The binder, a nanobody, covers a patch of ferrous iron transport protein A from Myxococcia where a proline-containing loop meets its neighbouring strands, mixing nonpolar and polar side chains. No binding measurements enter this account, and all structures and outcomes are computed.

Target sequence: MTVRLVDCRKGDRVRIVRLDAGHGASLQLIHLGLDVGHTVEVLQRSPLHGPVLVSHDGTEVAIGHGLAEKILVEKE

Starting nanobody: EVQLVESGGGLVQAGGSLRLSCVASGIDVSKYLMAWYRQPPGNERDWVATIYRSTILYADSVKGRFTVSRDNAKNTLYLQMNSLEPEDTATYYCWDGKSDIWGQGTLVTVSS

Residues are numbered sequentially along each chain, not by an antibody scheme. Each round makes an edit to the parent sequence, the best design so far, and the edit is carried forward only where stated.

## Round 1: G97E

G97E adds an acidic side chain in CDR3, where the glycine backbone hydrogen-bonds to target Q44. The variant's predicted affinity comes out behind that of the parent sequence. The glutamate both hydrogen-bonds to and rests against Q44, so the cost may lie in its charge or bulk.

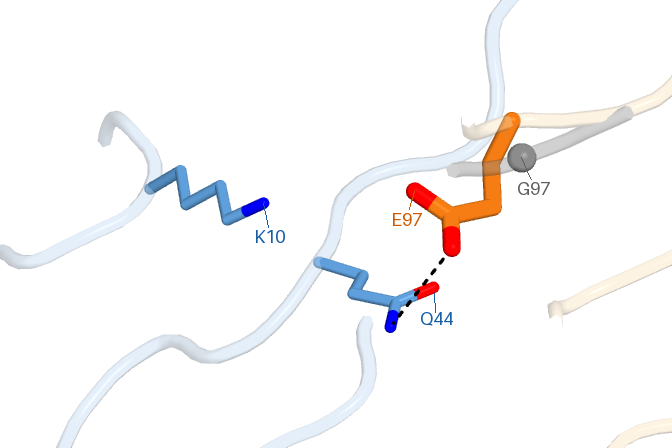
G97E with target K10 and Q44, showing the old side chain in gray, the new one in orange and target residues in blue. Only one of the repeated predictions is pictured each time, with dashes for its possible hydrogen bonds; only those that persist from model to model count as bonds in the text.

## Round 2: T50R

T50R replaces a CDR2 threonine that lies against target P51. Once it is made, the binder is expected to grip far more loosely than the parent sequence. No reliable binding arrangement emerges, perhaps because a long, charged side chain cannot fit beside the proline ring.

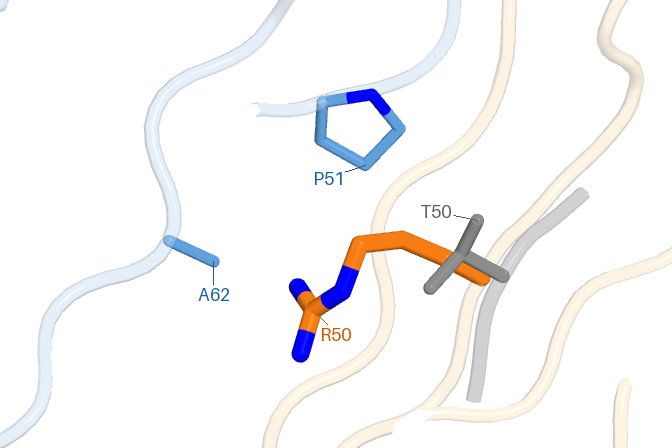
T50R with target P51 and A62.

## Round 3: Y52N

Y52N removes a CDR2 ring that contacts target L53 and E60 and hydrogen-bonds to the latter. Relative to the parent sequence, it weakens the modelled association. Asparagine keeps the hydrogen bond and the L53 contact but stops packing against E60, and binder L33 loses its packing with target Q44. The ring's broad surface probably matters beyond the hydrogen bond.

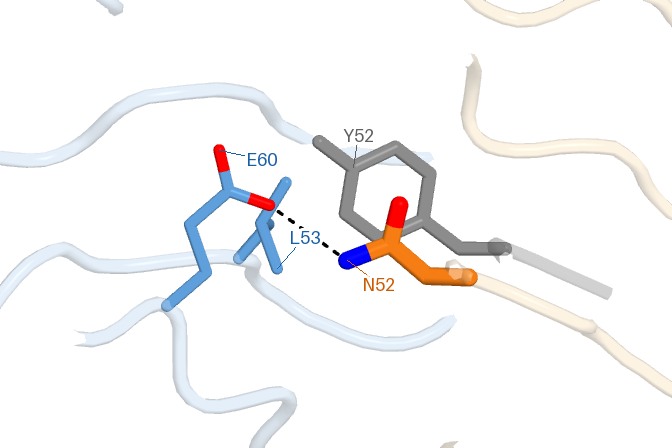
Y52N with target L53 and E60.

## Round 4: G97A

G97A adds a methyl group to the CDR3 glycine whose backbone bonds to target Q44. The computed complex seems about as tightly bound as before. Alanine trades the hydrogen bond for packing against Q44, apparently an even exchange.

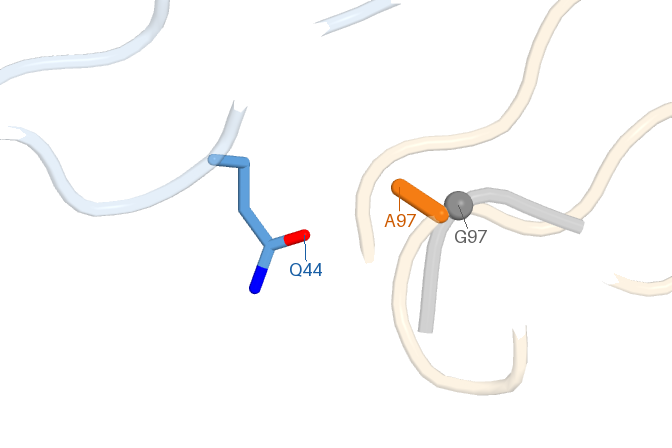
G97A with target Q44.

## Round 5: G97S

G97S gives the same glycine, beside target Q44, a small polar side chain. Predicted affinity comes out level with the parent sequence. Serine touches and hydrogen-bonds to Q44, as glutamate does, which suggests that this site tolerates small, neutral residues without rewarding them.

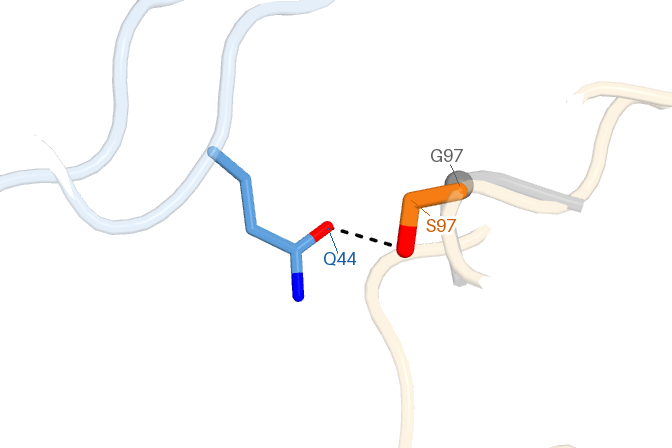
G97S with target Q44.

## Round 6: L57I

L57I reshapes a CDR2 leucine that spans target P51 and A62. The binder is predicted to hold the target more loosely than the parent sequence does. Isoleucine retains only P51, probably because branching nearer the backbone leaves less bulk within reach of A62.

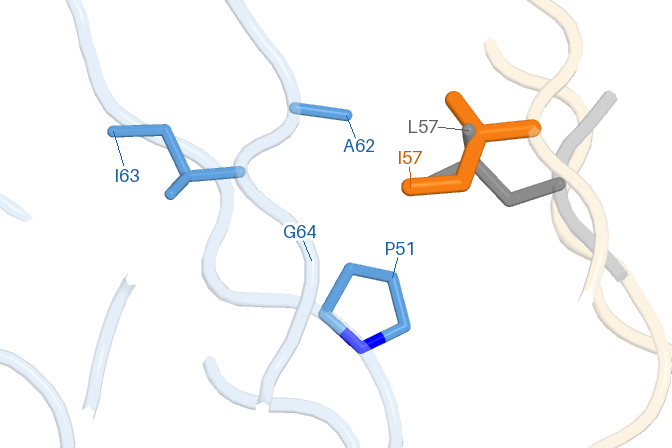
L57I with target P51, A62, I63 and G64.

## Round 7: K98R

K98R exchanges basic residues in CDR3, where the lysine only grazes target Q44. The edit leaves the computed association essentially unaltered. Arginine makes the same glancing contact, so its larger charged group seems to add nothing.

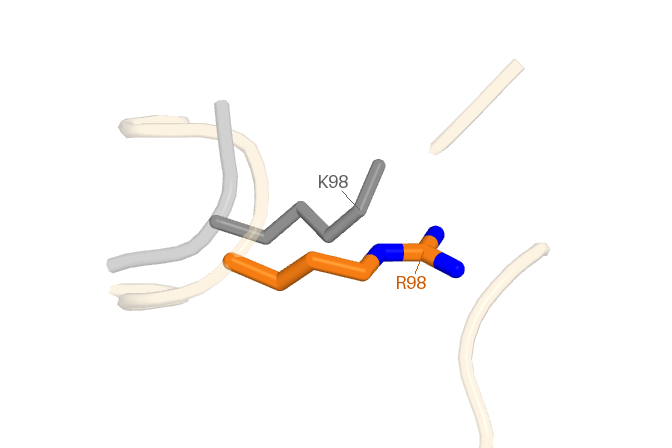
K98R, with no target residue near enough to draw.

## Round 8: Y52G

Y52G strips away the CDR2 side chain that meets target L53 and E60. The modelled complex seems far more loosely bound than that of the parent sequence. The binder can no longer be placed with confidence, plausibly because glycine supplies neither the packing nor the side-chain hydrogen bond and also makes the loop more flexible.

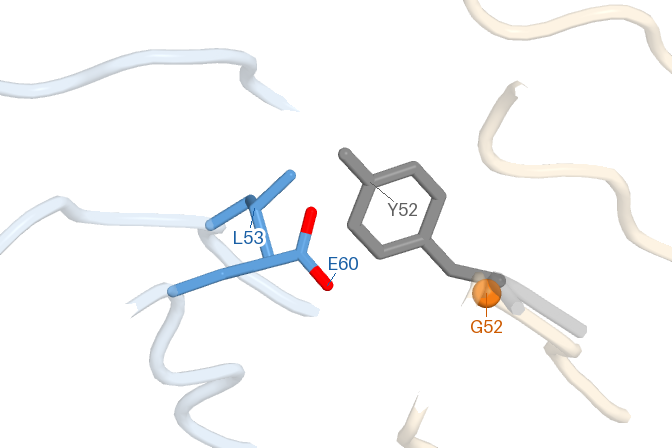
Y52G with target L53 and E60.

## Round 9: L57V

L57V shortens the CDR2 leucine lying across target P51 and A62. Predicted affinity falls behind that of the parent sequence. Valine reaches only P51, and hydrogen bonds disappear between binder D46 and target H49 and between the backbones of binder W47 and target L48. As with isoleucine, insufficient reach is the likely cause.

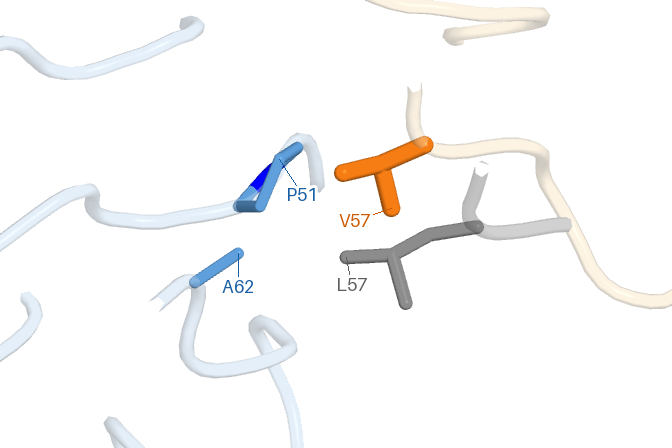
L57V with target P51 and A62.

## Round 10: Y52Q

Y52Q substitutes a flexible amide for the CDR2 ring against target L53 and E60. The expected grip is looser than that of the parent sequence. Like asparagine, glutamine keeps the L53 contact and E60 hydrogen bond but loses the E60 packing, while binder L33 no longer rests on target Q44. A longer amide apparently cannot replace the ring either.

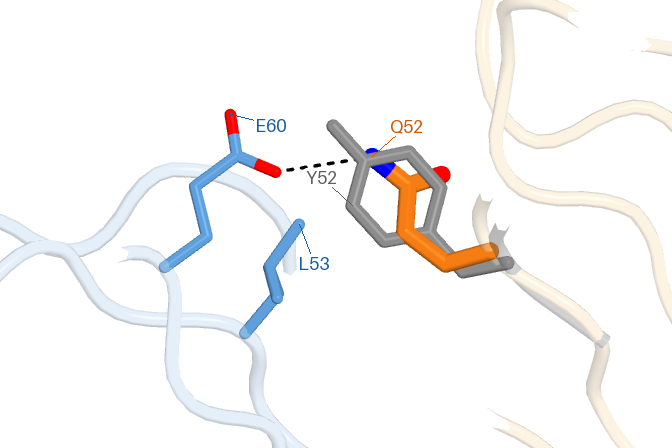
Y52Q with target L53 and E60.

## Round 11: T50L

T50L puts a larger, nonpolar residue in place of the CDR2 threonine touching target P51. It greatly weakens the predicted association relative to the parent sequence, and no dependable bound structure results. Because leucine and arginine fare alike despite their different chemistry, crowding is a likely cause, although losing the threonine hydroxyl could also contribute.

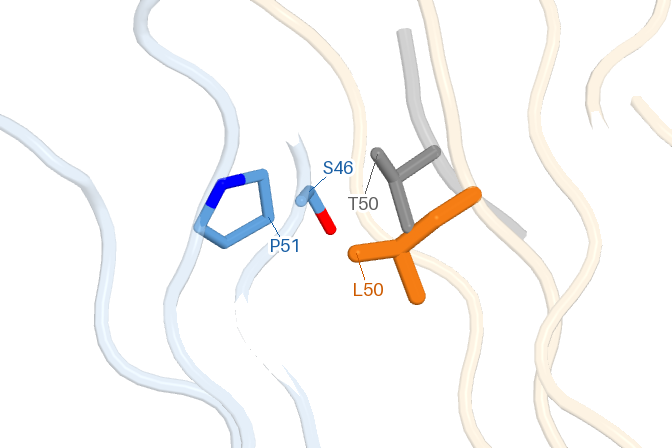
T50L with target S46 and P51.

## Round 12: L57F

L57F places an aromatic ring where the CDR2 leucine contacts target P51 and A62. The computed complex seems more tightly bound, and the edit joins the parent sequence. Phenylalanine keeps both contacts and extends to target I63 and G64, suggesting that a broad, flat side chain covers surface that the aliphatic residues miss.

Elsewhere, binder Y32 gains packing and binder L33 a backbone hydrogen bond with target Q44, while binder Y52 reaches target A62. The hydrogen bonds from binder D46 and W47 to target H49 and L48 are lost, so they appear dispensable.

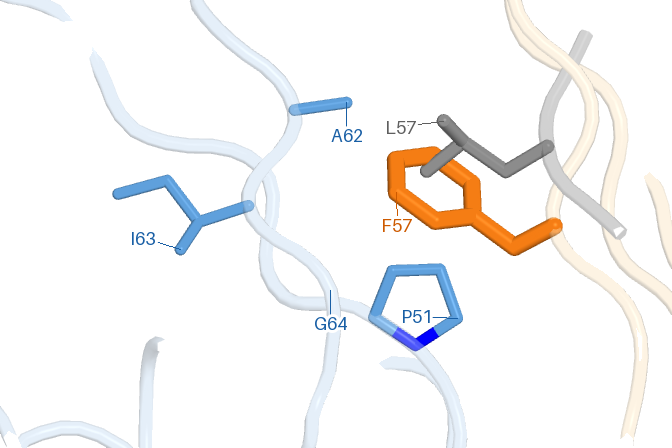
L57F with target P51, A62, I63 and G64.

## Round 13: R53G

R53G removes a CDR2 arginine that forms a salt bridge with target E60. Against the new parent sequence, predicted affinity comes out about even. Glycine makes no lasting target contact, so the bridge seems to contribute little, as is common when water competes for charged groups.

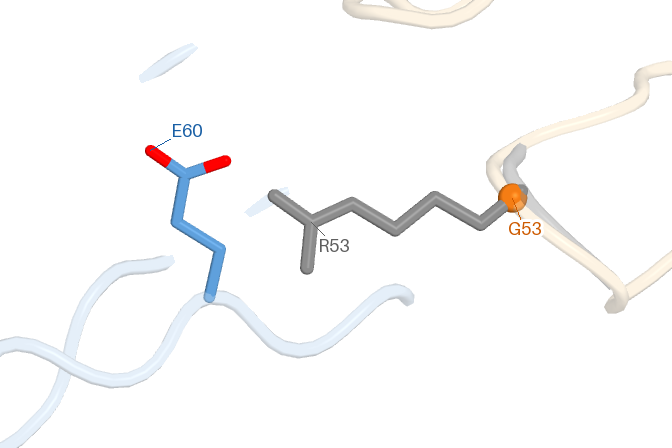
R53G with target E60.

## Round 14: L33Q

L33Q replaces a CDR1 leucine that rests against target Q44 and L53 and bonds to Q44 through its backbone. The binder is expected to grip more loosely than the parent sequence. Glutamine still touches Q44 and hydrogen-bonds to target S46, but gives up the backbone bond and L53.

Binder Y52 gains packing with target L43 and E60, and binder F57 with target L53, whereas binder Y32, W47 and T50 lose it with target Q44, H49 and P51, respectively. A polar group may unsettle this partly nonpolar patch.

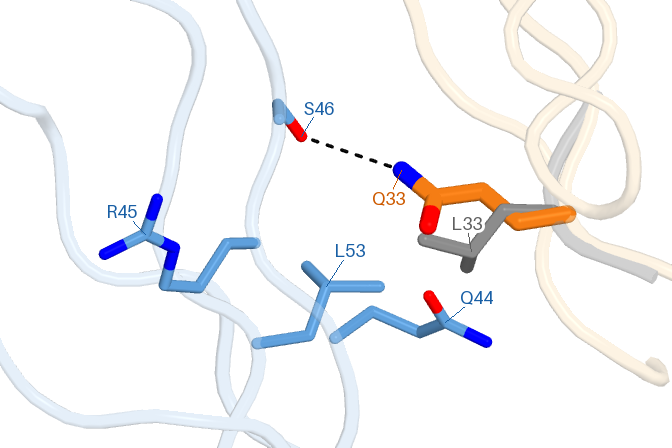
L33Q with target Q44, R45, S46 and L53, the old binder overlaid on the new pose.

## Round 15: S54H

S54H enlarges a CDR2 serine with no persistent target contact. Relative to the parent sequence, the modelled association is about unchanged. Histidine finds no steady partner either, presumably because the position lies outside the interface.

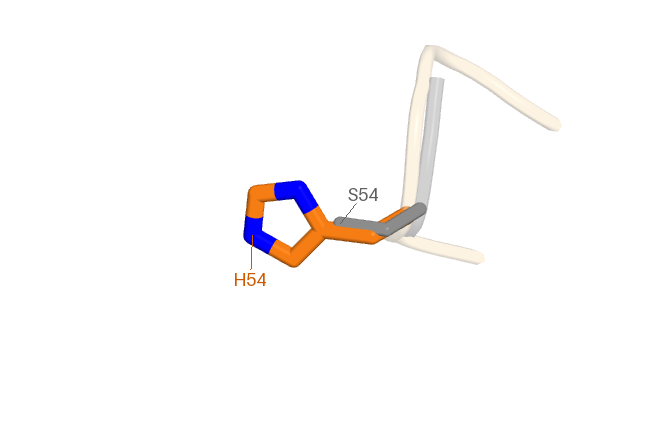
S54H, with no target residue near enough to draw.

## Round 16: Y52K

Y52K introduces a positive charge where the CDR2 tyrosine now contacts target L53 and A62 and hydrogen-bonds to E60. The predicted complex seems far more loosely bound than that of the parent sequence. Lysine lies against E60 and forms a salt bridge with it, but leaves L53 and A62, and the binder shifts.

Binder F57 and W102 pick up target L53 and L48, respectively. However, binder Y32 loses target Q44, and binder L33 loses its backbone bond to Q44 and its packing with L53. Charge pairing apparently cannot compensate for the missing ring.

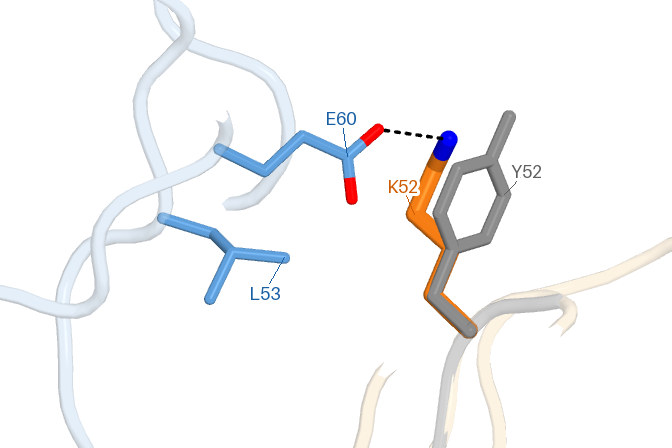
Y52K with target L53 and E60, the old binder overlaid on the new pose.

## Round 17: D100E

D100E lengthens a CDR3 aspartate that has no stable target contact. Predicted affinity comes out ahead of the parent sequence, and the edit is carried forward. Glutamate just brushes target K10, while binder R45 loses its packing with target L48. Closer approach of opposite charges may help, but so faint a contact does not establish the cause.

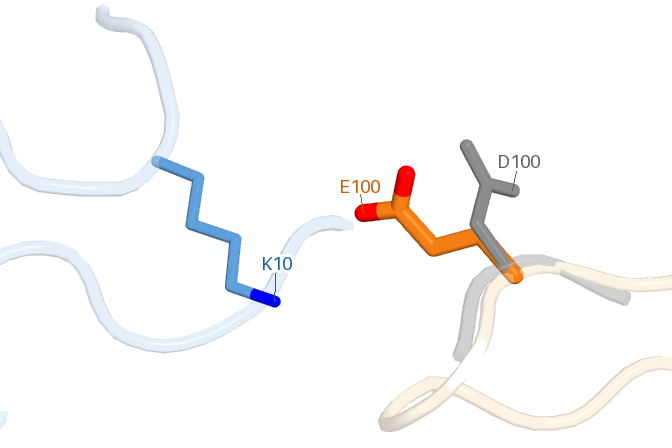
D100E with target K10.

## Round 18: I56L

I56L alters a CDR2 isoleucine that makes no sustained contact with the target. The binder is predicted to grip more tightly than the parent sequence, and the edit is kept. Leucine likewise has no steady partner. Binder L33 gains packing with target P51, while binder Y37 and T50 lose hydrogen bonds to target S46 and binder W95 loses packing with target R45. These changes do not readily explain the gain.

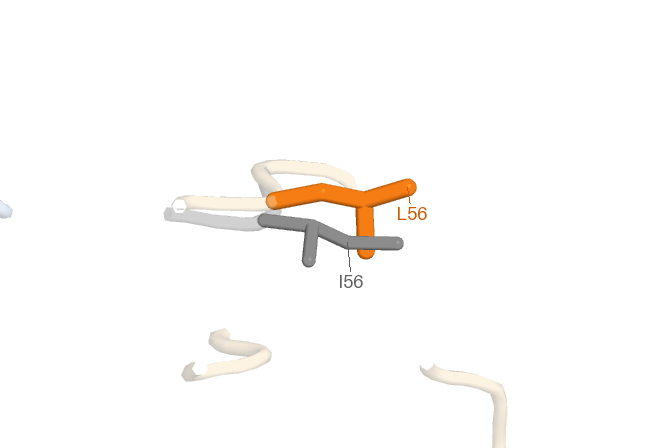
I56L, with no target residue near enough to draw.

## The resulting design

The best design carries L57F, D100E and I56L. It is predicted to bind far better than the starting nanobody, with a confidently modelled interface.

Final sequence: EVQLVESGGGLVQAGGSLRLSCVASGIDVSKYLMAWYRQPPGNERDWVATIYRSTLFYADSVKGRFTVSRDNAKNTLYLQMNSLEPEDTATYYCWDGKSEIWGQGTLVTVSS

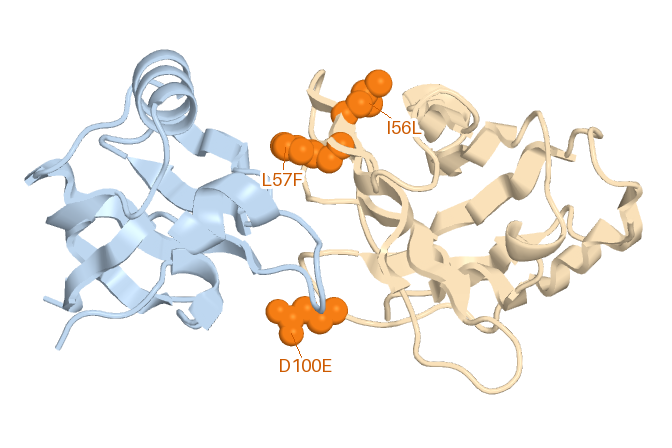
The whole final complex, with the target in pale blue, the binder in pale orange and side chains that differ from the start as orange spheres.

The predictions favor broad aromatic packing from CDR2, with phenylalanine at binder position 57 across target P51, A62, I63 and G64, and tyrosine at 52 against target L53 and A62, hydrogen-bonded to E60. They also favor a compact threonine at binder position 50 and a nonpolar leucine at 33. Binder Y37, W47, W95 and W102 surround the target loop from S46 to P51, although no edit tests them. Glutamate at binder position 100 and leucine at 56 are preferred for less certain reasons.

Binder positions 53, 54 and 98 tolerate the edits tried, and 97 accepts small, neutral residues. The predictions argue against bulk at 50, isoleucine or valine at 57, glutamine at 33, glutamate at 97, and giving up the ring at 52, even for a salt bridge.